Substitutions in an antibody Fv directed at a helix-turn-helix protein

The site on this helix-turn-helix protein posed a problem of mixed chemistry. Nonpolar side chains lay among long, charged ones on its helices and along a short strand, so a binder had to cover greasy surface without stranding a charge or a backbone amide. The structures and binding outcomes described here were all computed, and are best read as plausible estimates, not measurements.

Target sequence: MNNNTSLEQSIVKRLSEYRRLSGVTQEELATRIGTKQPVISEFERMMNPPTLGFIERVANALGVEIKIRIQPGHTDDIYGGS

Starting Fv: VH: QVQLVQSGAEVKKPGSSVKVSCKASGGTLSNYYISWVRQAPGQGLEWMGWIFTTYGTTNYAQKFQGRVIITADESSNTAYMELNSLKSEDTAVYYCAKHLRDDDEDSDFIVIIGLDIWGQGTMVTVSS VL: DIVLTQTPLSLPVSLGDQASISCRSSQSVLNILGDNQLHWYLQKPGQSPKLLIYKVSDRFSGVPDRFSGSGSGTDFTLKISRVEAEDLGVYFCSQLTPGQPATFGAGTKLELK

Predicted structure:
Amino acid sequence: MNNNTSLEQSIVKRLSEYRRLSGVTQEELATRIGTKQPVISEFERMMNPPTLGFIERVANALGVEIKIRIQPGHTDDIYGGS
Amino acid sequence: QVQLVQSGAEVKKPGSSVKVSCKASGGTLSNYYISWVRQAPGQGLEWMGWIFTTYGTTNYAQKFQGRVIITADESSNTAYMELNSLKSEDTAVYYCAKHLRDDDEDSDFIVIIGLDIWGQGTMVTVSS
Amino acid sequence: DIVLTQTPLSLPVSLGDQASISCRSSQSVLNILGDNQLHWYLQKPGQSPKLLIYKVSDRFSGVPDRFSGSGSGTDFTLKISRVEAEDLGVYFCSQLTPGQPATFGAGTKLELK
């Protein structure tokens, strides 16, 4: 697994959590985006890696925008068999 | 600073439709959340829905679901609200307004908050 | 829907008075970031509403420091330390949480005695 999968998973989990705590159903979110409920369900279960554009549509439909900060890299810590 | 300039007053018959425009000047309409809020004479404010202009994502109040269509045209820098099947109780001033964005440095999200820029309002009168 | 109850509905004052307007929400207005999405507007006669306070207590640009907001839980207050003639009009609280339709209080008319 690479960092892109872990990043996408973190973003999707955060958006899914925000949707649930906001009381917005998957069906309502789908309506806002102009899609169908199974598409949201598959997105939240990470059935396939989502596009960045779809992530943005989900966020905007919840009234939020994702911030991405690019930082200088550090040597990965592989200490302890990670 | 962006200003929102709305189309002029309209007089409509019951059963017809109205489409109010909201043009951004002094800036672009891109990447905005635009709400439509109405105010019947002598009454309070009633939220109708919002649009995120870039993707056309909409969120409508349940009361207006099926009667309201909110759109945005970035090429003309204009948002629109269309209200169908008009009744006399739809007589009101209709406002467009832009949401303020809260970009807290410590947060992973930018969140929309209150309405910081309002159009001048458009009076729509529905009478037989 | 989140109901916002404003009191009083009419608040007669003399210029220079302190004024206090209450807004009570029927349920929490917290978002996931921990901010209360409770905002205040002033509408002067014949004008569009203008944003005064957002997120309970943050003054919008250009709003004088005689306006202050406070509150927690479901109880929120707008205070004006010394009312000026330009402050007369109708004050609305509003909420915007992502899972709920945006709603407004019924308004409080600040008017001269």

Antibody residues carry H: or L: for the heavy or light chain and are numbered sequentially along each; target residues have no prefix. Each mutant was made from the running best and compared with it.

1. H:I110->H replaced a CDR-H3 residue that paired its backbone with E65 and lay against E65 and K67. The mutant's predicted affinity for the target decreased. Histidine kept the same contacts, so they did not explain the loss, though a polar ring may have suited the hydrocarbon stems of those side chains less well.

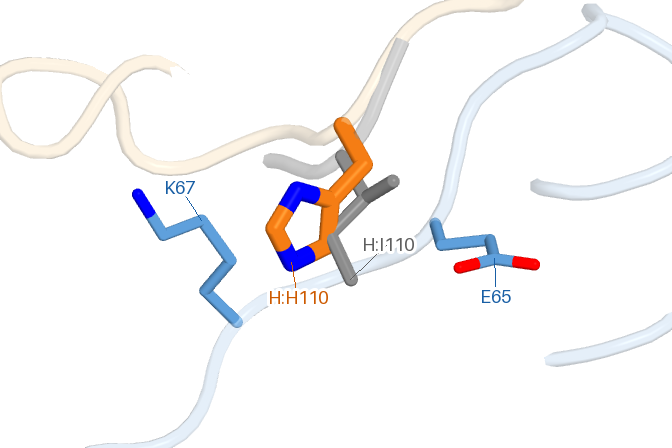
H:I110->H near E65 and K67, with the old side chain gray, the new one orange and target residues blue. The close-ups each come from a single predicted structure, whose polar contacts are dashed; the text goes by what most predictions agree on, which may be fewer bonds.

2. H:I112->M altered a CDR-H3 residue that rested on G63 and shared a backbone hydrogen bond with it. With methionine in place, the binder was predicted to outbind the running best, and the substitution was carried forward. The contacts were unchanged; an unbranched, flexible chain perhaps settled more easily over the glycine.

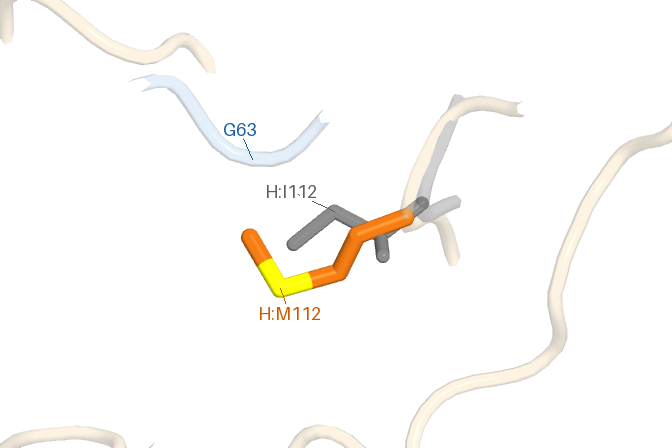
H:I112->M beside G63.

3. H:T58->P fell in CDR-H2, where the threonine's backbone hydrogen-bonded to that of R32. For this mutant, modelled association was strongly disfavored relative to the running best. Proline only grazed R32, while H:T57 left A61 and L:P98 lost its bond to R32. Its ring, which restricts the backbone and removes an amide hydrogen, probably distorted the loop.

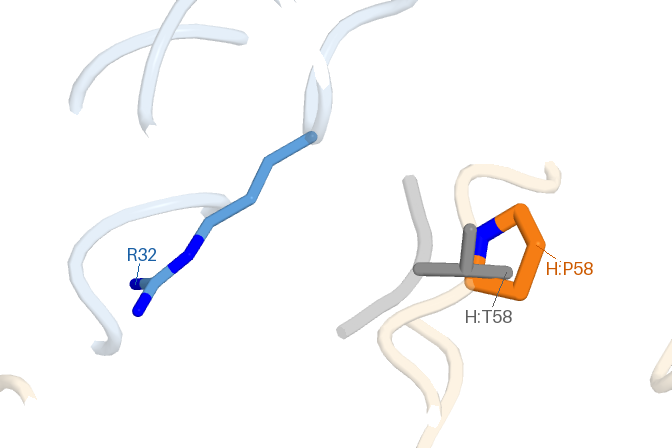
H:T58->P beside R32.

4. H:D104->N removed a charge from a CDR-H3 residue joined to K67 by a backbone hydrogen bond. Engineered into the running best, it preserved predicted binding, but was not retained. The bond survived and H:N59 gained one to R32, suggesting that the carboxylate was dispensable.

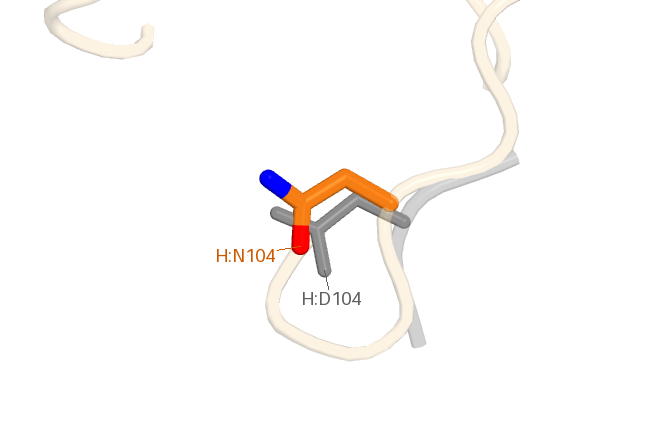
H:D104->N, with no target residue near enough to draw.

5. H:I110->T, at the residue lying on E65 and K67, came with L:Q100->L, at a CDR-L3 position without a stable target contact. As far as predicted binding went, the pair was detrimental. Threonine kept the backbone bond but lost the side-chain packing, and leucine merely brushed S22. The H:D108 salt bridge to R14 also disappeared, as did light-chain contacts with L21 and S22. Reduced nonpolar cover was a plausible cause, although neither substitution was tested alone.

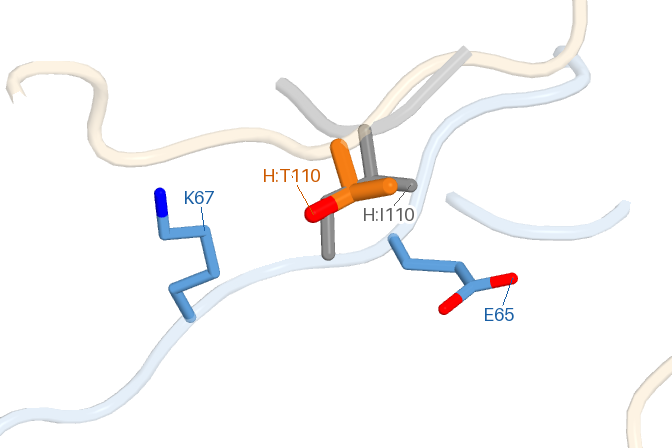
H:I110->T near E65 and K67.

6. H:Y55->A truncated a CDR-H2 tyrosine that hydrogen-bonded to E56 and leaned on E56 and R57. Given this substitution, the mutant was expected to equal the running best, which stayed unchanged. Alanine only skimmed R57, so the tyrosine's contacts apparently brought little net benefit.

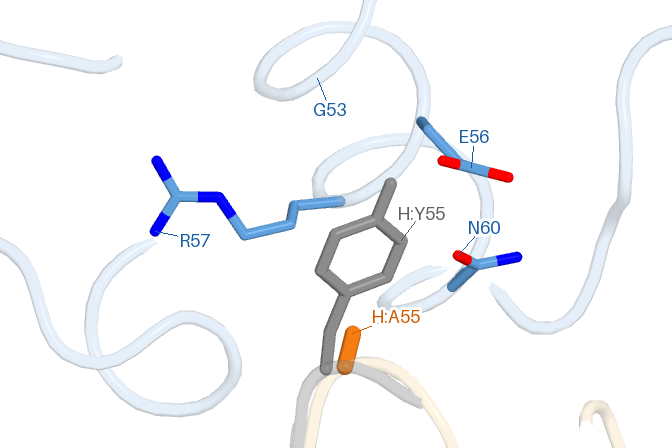
H:Y55->A with G53, E56, R57 and N60.

7. H:E105->S changed a CDR-H3 residue with a backbone hydrogen bond to R69, and L:Q100->L again changed a residue without a lasting contact. The mutant's computed affinity decreased. Serine made only glancing contact with K67 and R69, leucine found no partner, and L:P98 lost its bond to R32. Either the loss of an acid near basic residues or a disturbed CDR-L3 could have been responsible.

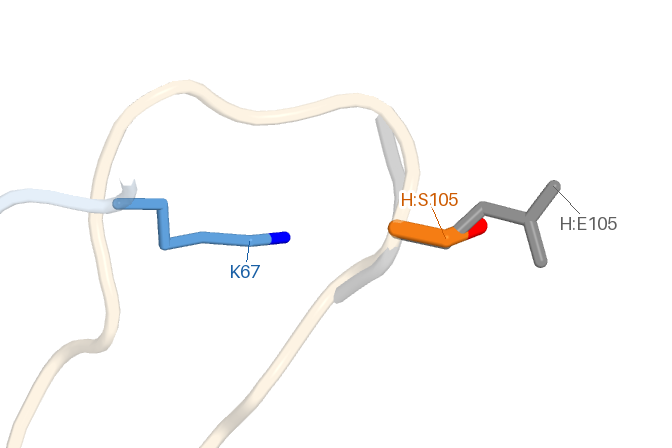
H:E105->S near K67.

8. H:T58->P, at the backbone partner of R32, was combined with H:V111->F, at a CDR-H3 residue touching V64. With both in place, the binder was predicted to underperform the running best by a wide margin. Phenylalanine reached Y18 as well as V64, but the losses seen in mutant 3 recurred, and H:Y33 lost its bond to the N60 backbone. Proline alone had done comparable harm, leaving the phenylalanine's worth unknown.

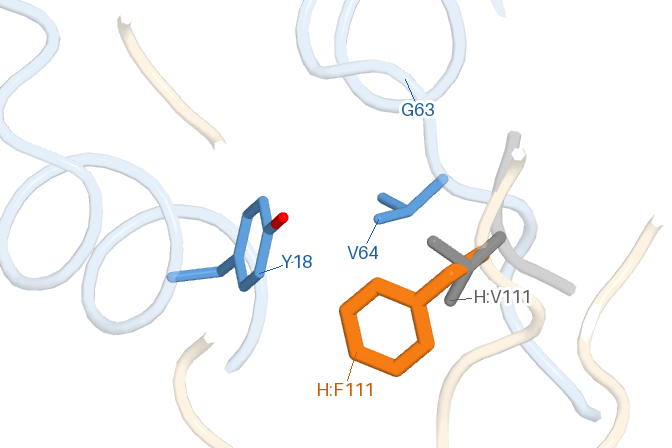
H:V111->F with Y18, G63 and V64.

9. H:R101->Y replaced the CDR-H3 arginine that formed a salt bridge with E65, while H:I110->T replaced the isoleucine covering E65 and K67. Association was computed to be disfavored relative to the running best. Tyrosine hydrogen-bonded to E65 and lay against it, and threonine again kept only its backbone bond. Lost charge pairing, lost packing or both may have mattered.

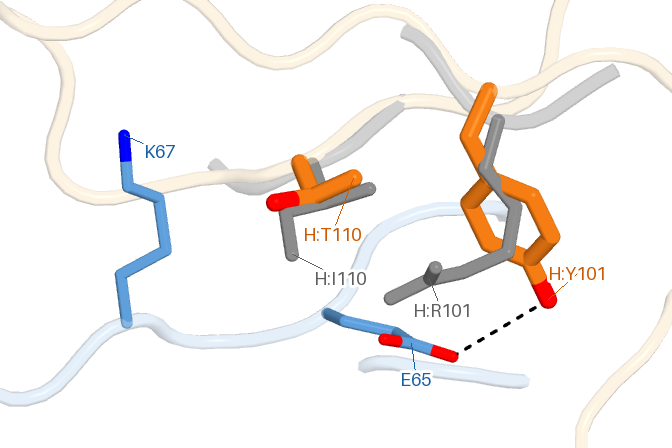
H:R101->Y and H:I110->T near E65 and K67.

10. H:W50->F shrank the CDR-H2 aromatic that sat against A61. Introduced into the running best, it greatly loosened predicted binding. Phenylalanine scarcely reached N60 and A61, and H:Y33 lost its bond to the N60 backbone. The larger indole probably both filled the space over the small alanine and braced the nearby tyrosine.

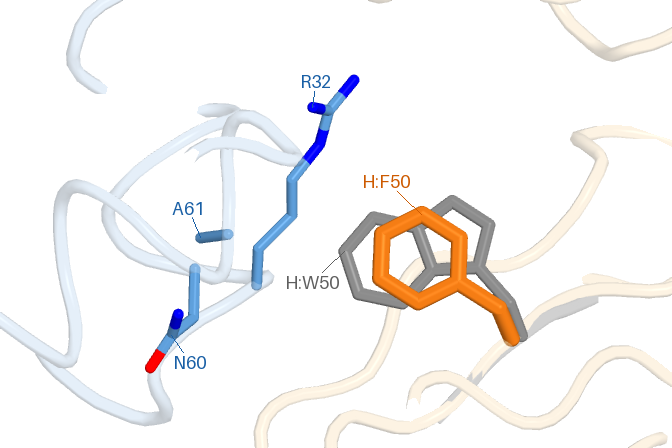
H:W50->F with R32, N60 and A61.

11. H:S107->G altered a CDR-H3 residue with backbone hydrogen bonds to K67 and R69. Its companion, L:P98->V, removed a CDR-L3 proline that lay on Y18 and S22 and bonded through its backbone to R32. For modelled binding, the pair was severely detrimental. No reliable bound arrangement emerged, so contacts offered no explanation; both changes could have made their loops more flexible.

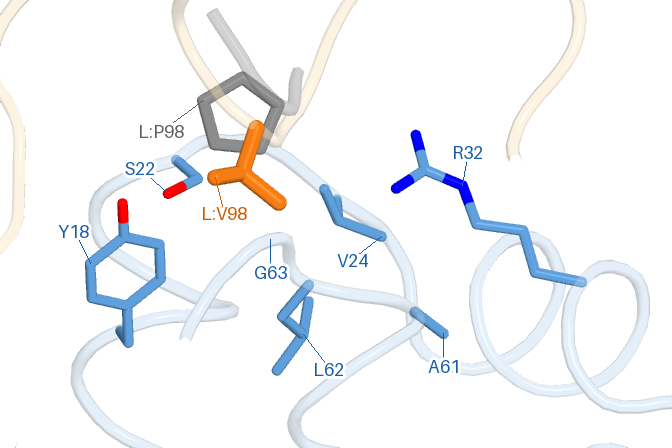
L:P98->V with Y18, S22, V24, R32, A61, L62 and G63.

12. H:Y55->M and H:T58->E changed the CDR-H2 residues engaging E56 and R57, and the R32 backbone, respectively. Given both, the mutant was expected to fall short of the running best. Methionine kept the packing without the hydrogen bond, and glutamate hardly met R32 despite its opposite charge. Since H:Y55 had tolerated alanine, suspicion fell more on the substitution at H:T58.

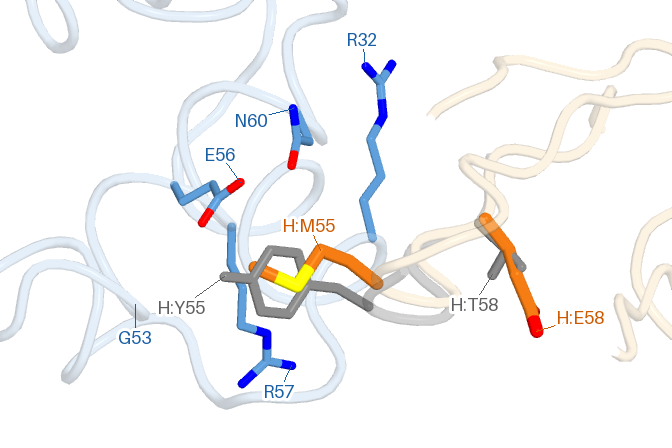
H:Y55->M and H:T58->E with R32, G53, E56, R57 and N60.

13. H:D103->E lengthened a CDR-H3 acid salt-bridged to K67, and L:I32->G removed a CDR-L1 side chain resting on Y18 and L21. The mutant's predicted affinity increased, and it became the running best. Glutamate lay against K67 without the salt bridge, glycine made a backbone hydrogen bond to S22, and L:L33 gained contact with Y18. Glycine may have let the loop approach the helix more closely, but the two contributions were not separated.

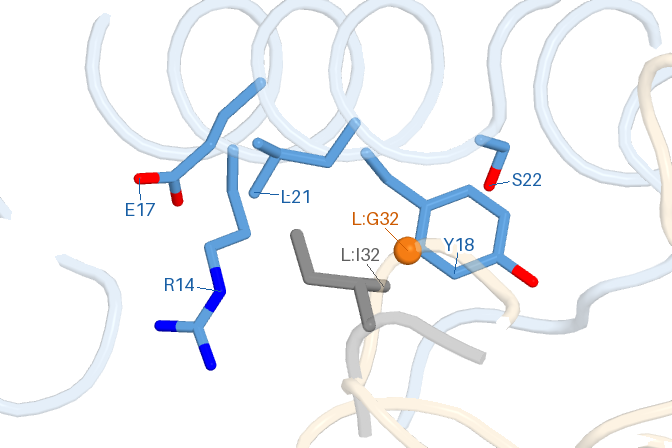
L:I32->G with R14, E17, Y18, L21 and S22.

14. H:E105->D shortened the acid whose backbone bonded to R69. With aspartate in place, the binder was predicted to match the running best, and glutamate was kept. The bond vanished, leaving a faint contact with K67. That bond therefore seemed expendable, at least while the charge remained.

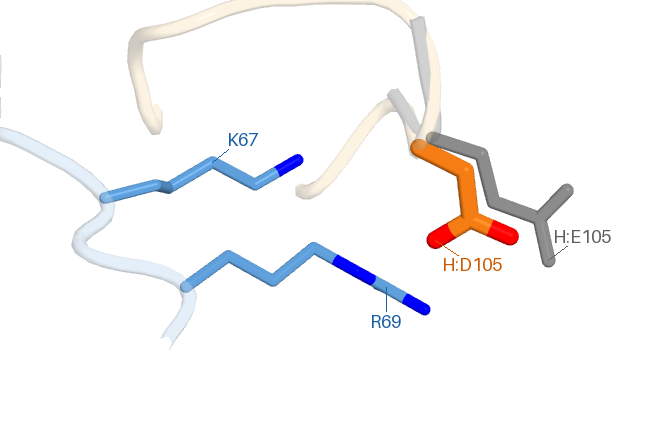
H:E105->D near K67 and R69.

15. H:Y55->F removed the hydroxyl bonded to E56, and H:D108->S replaced a CDR-H3 acid that salt-bridged R14 and paired with the K67 backbone. For this binder, predicted association was less favorable than for the running best. Phenylalanine still touched E56; serine kept the backbone pairing and hydrogen-bonded to R14. Contacts around N60 and A61 were rearranged, with H:W50 leaving A61. This shift or the lost ion pair may have accounted for the decline.

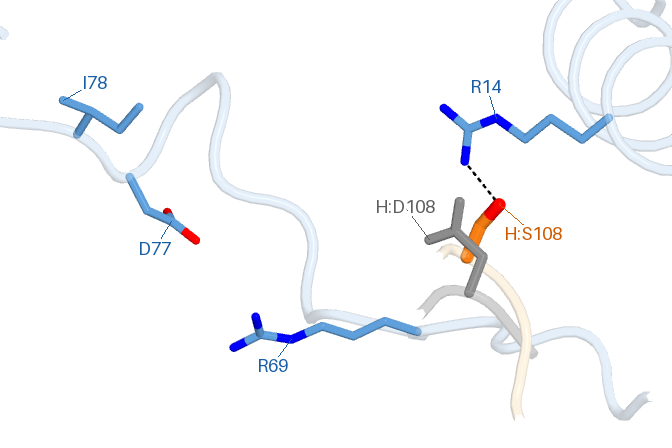
H:D108->S with R14, R69, D77 and I78.

16. H:T58->P, at a residue now only brushing R32, accompanied L:G32->I, which reverted the glycine bonded to S22. Built into the running best, they sharply loosened modelled binding. Isoleucine touched Y18 and V64, proline had no stable contact, and H:Y33 lost packing and a hydrogen bond at N60. With the H:T58 bond already absent, any harm from proline more likely came through loop shape, although the reversion may have contributed.

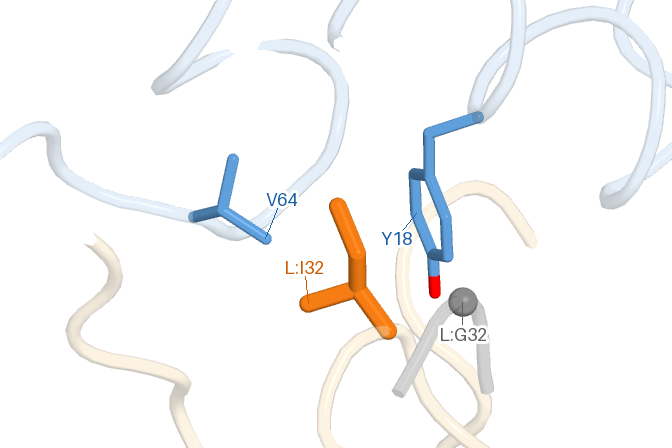
L:G32->I near Y18 and V64, with the old binder laid onto the new pose.

17. H:F109->E replaced the CDR-H3 ring nestled among R14, L15, Y18, V64 and I66, and L:G99->R replaced a CDR-L3 glycine paired with the S22 backbone. In terms of predicted binding, the combination was highly detrimental. The complex could not be modelled with confidence. Burying a carboxylate in a largely nonpolar pocket, or crowding a close backbone approach with arginine, could each have been the cause.

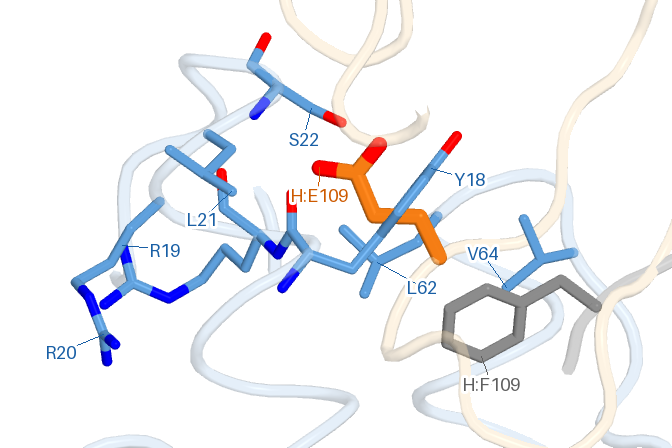
H:F109->E with Y18, R19, R20, L21, S22, L62 and V64, the mutant laid onto the earlier design's pose.

The best design overall was mutant 13, carrying H:D103->E, H:I112->M and L:I32->G. It was predicted to bind far better than the starting Fv, through a confidently modelled interface.

Final Fv: VH: QVQLVQSGAEVKKPGSSVKVSCKASGGTLSNYYISWVRQAPGQGLEWMGWIFTTYGTTNYAQKFQGRVIITADESSNTAYMELNSLKSEDTAVYYCAKHLRDEDEDSDFIVMIGLDIWGQGTMVTVSS VL: DIVLTQTPLSLPVSLGDQASISCRSSQSVLNGLGDNQLHWYLQKPGQSPKLLIYKVSDRFSGVPDRFSGSGSGTDFTLKISRVEAEDLGVYFCSQLTPGQPATFGAGTKLELK

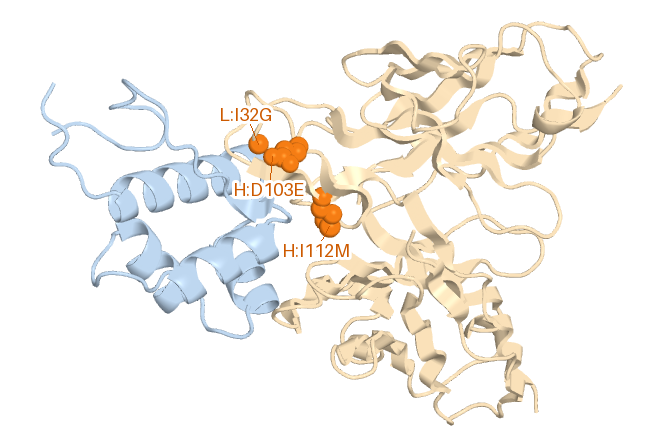
The final complex, with the target pale blue, the binder pale orange and side chains differing from the start as orange spheres.

The predictions favored a CDR-H3 whose backbone paired with G63, E65 and K67, bearing methionine at H:112 and nonpolar isoleucine at H:110. They also favored the large indole of H:W50 over A61, with H:Y33 bonded to N60. Evidence from paired substitutions, and thus less certain, supported an aromatic at H:109, arginine at H:101 facing E65, an acid at H:108 facing R14, glutamate at H:103, serine at H:107, and glycine at L:32 and L:99 with proline at L:98 near Y18 and S22. H:Y55, H:D104 and H:E105 each tolerated some change. The clearest things to avoid were proline at H:58, a smaller ring at H:50 and polar residues at H:110, followed by new charges at H:109 and L:99 together.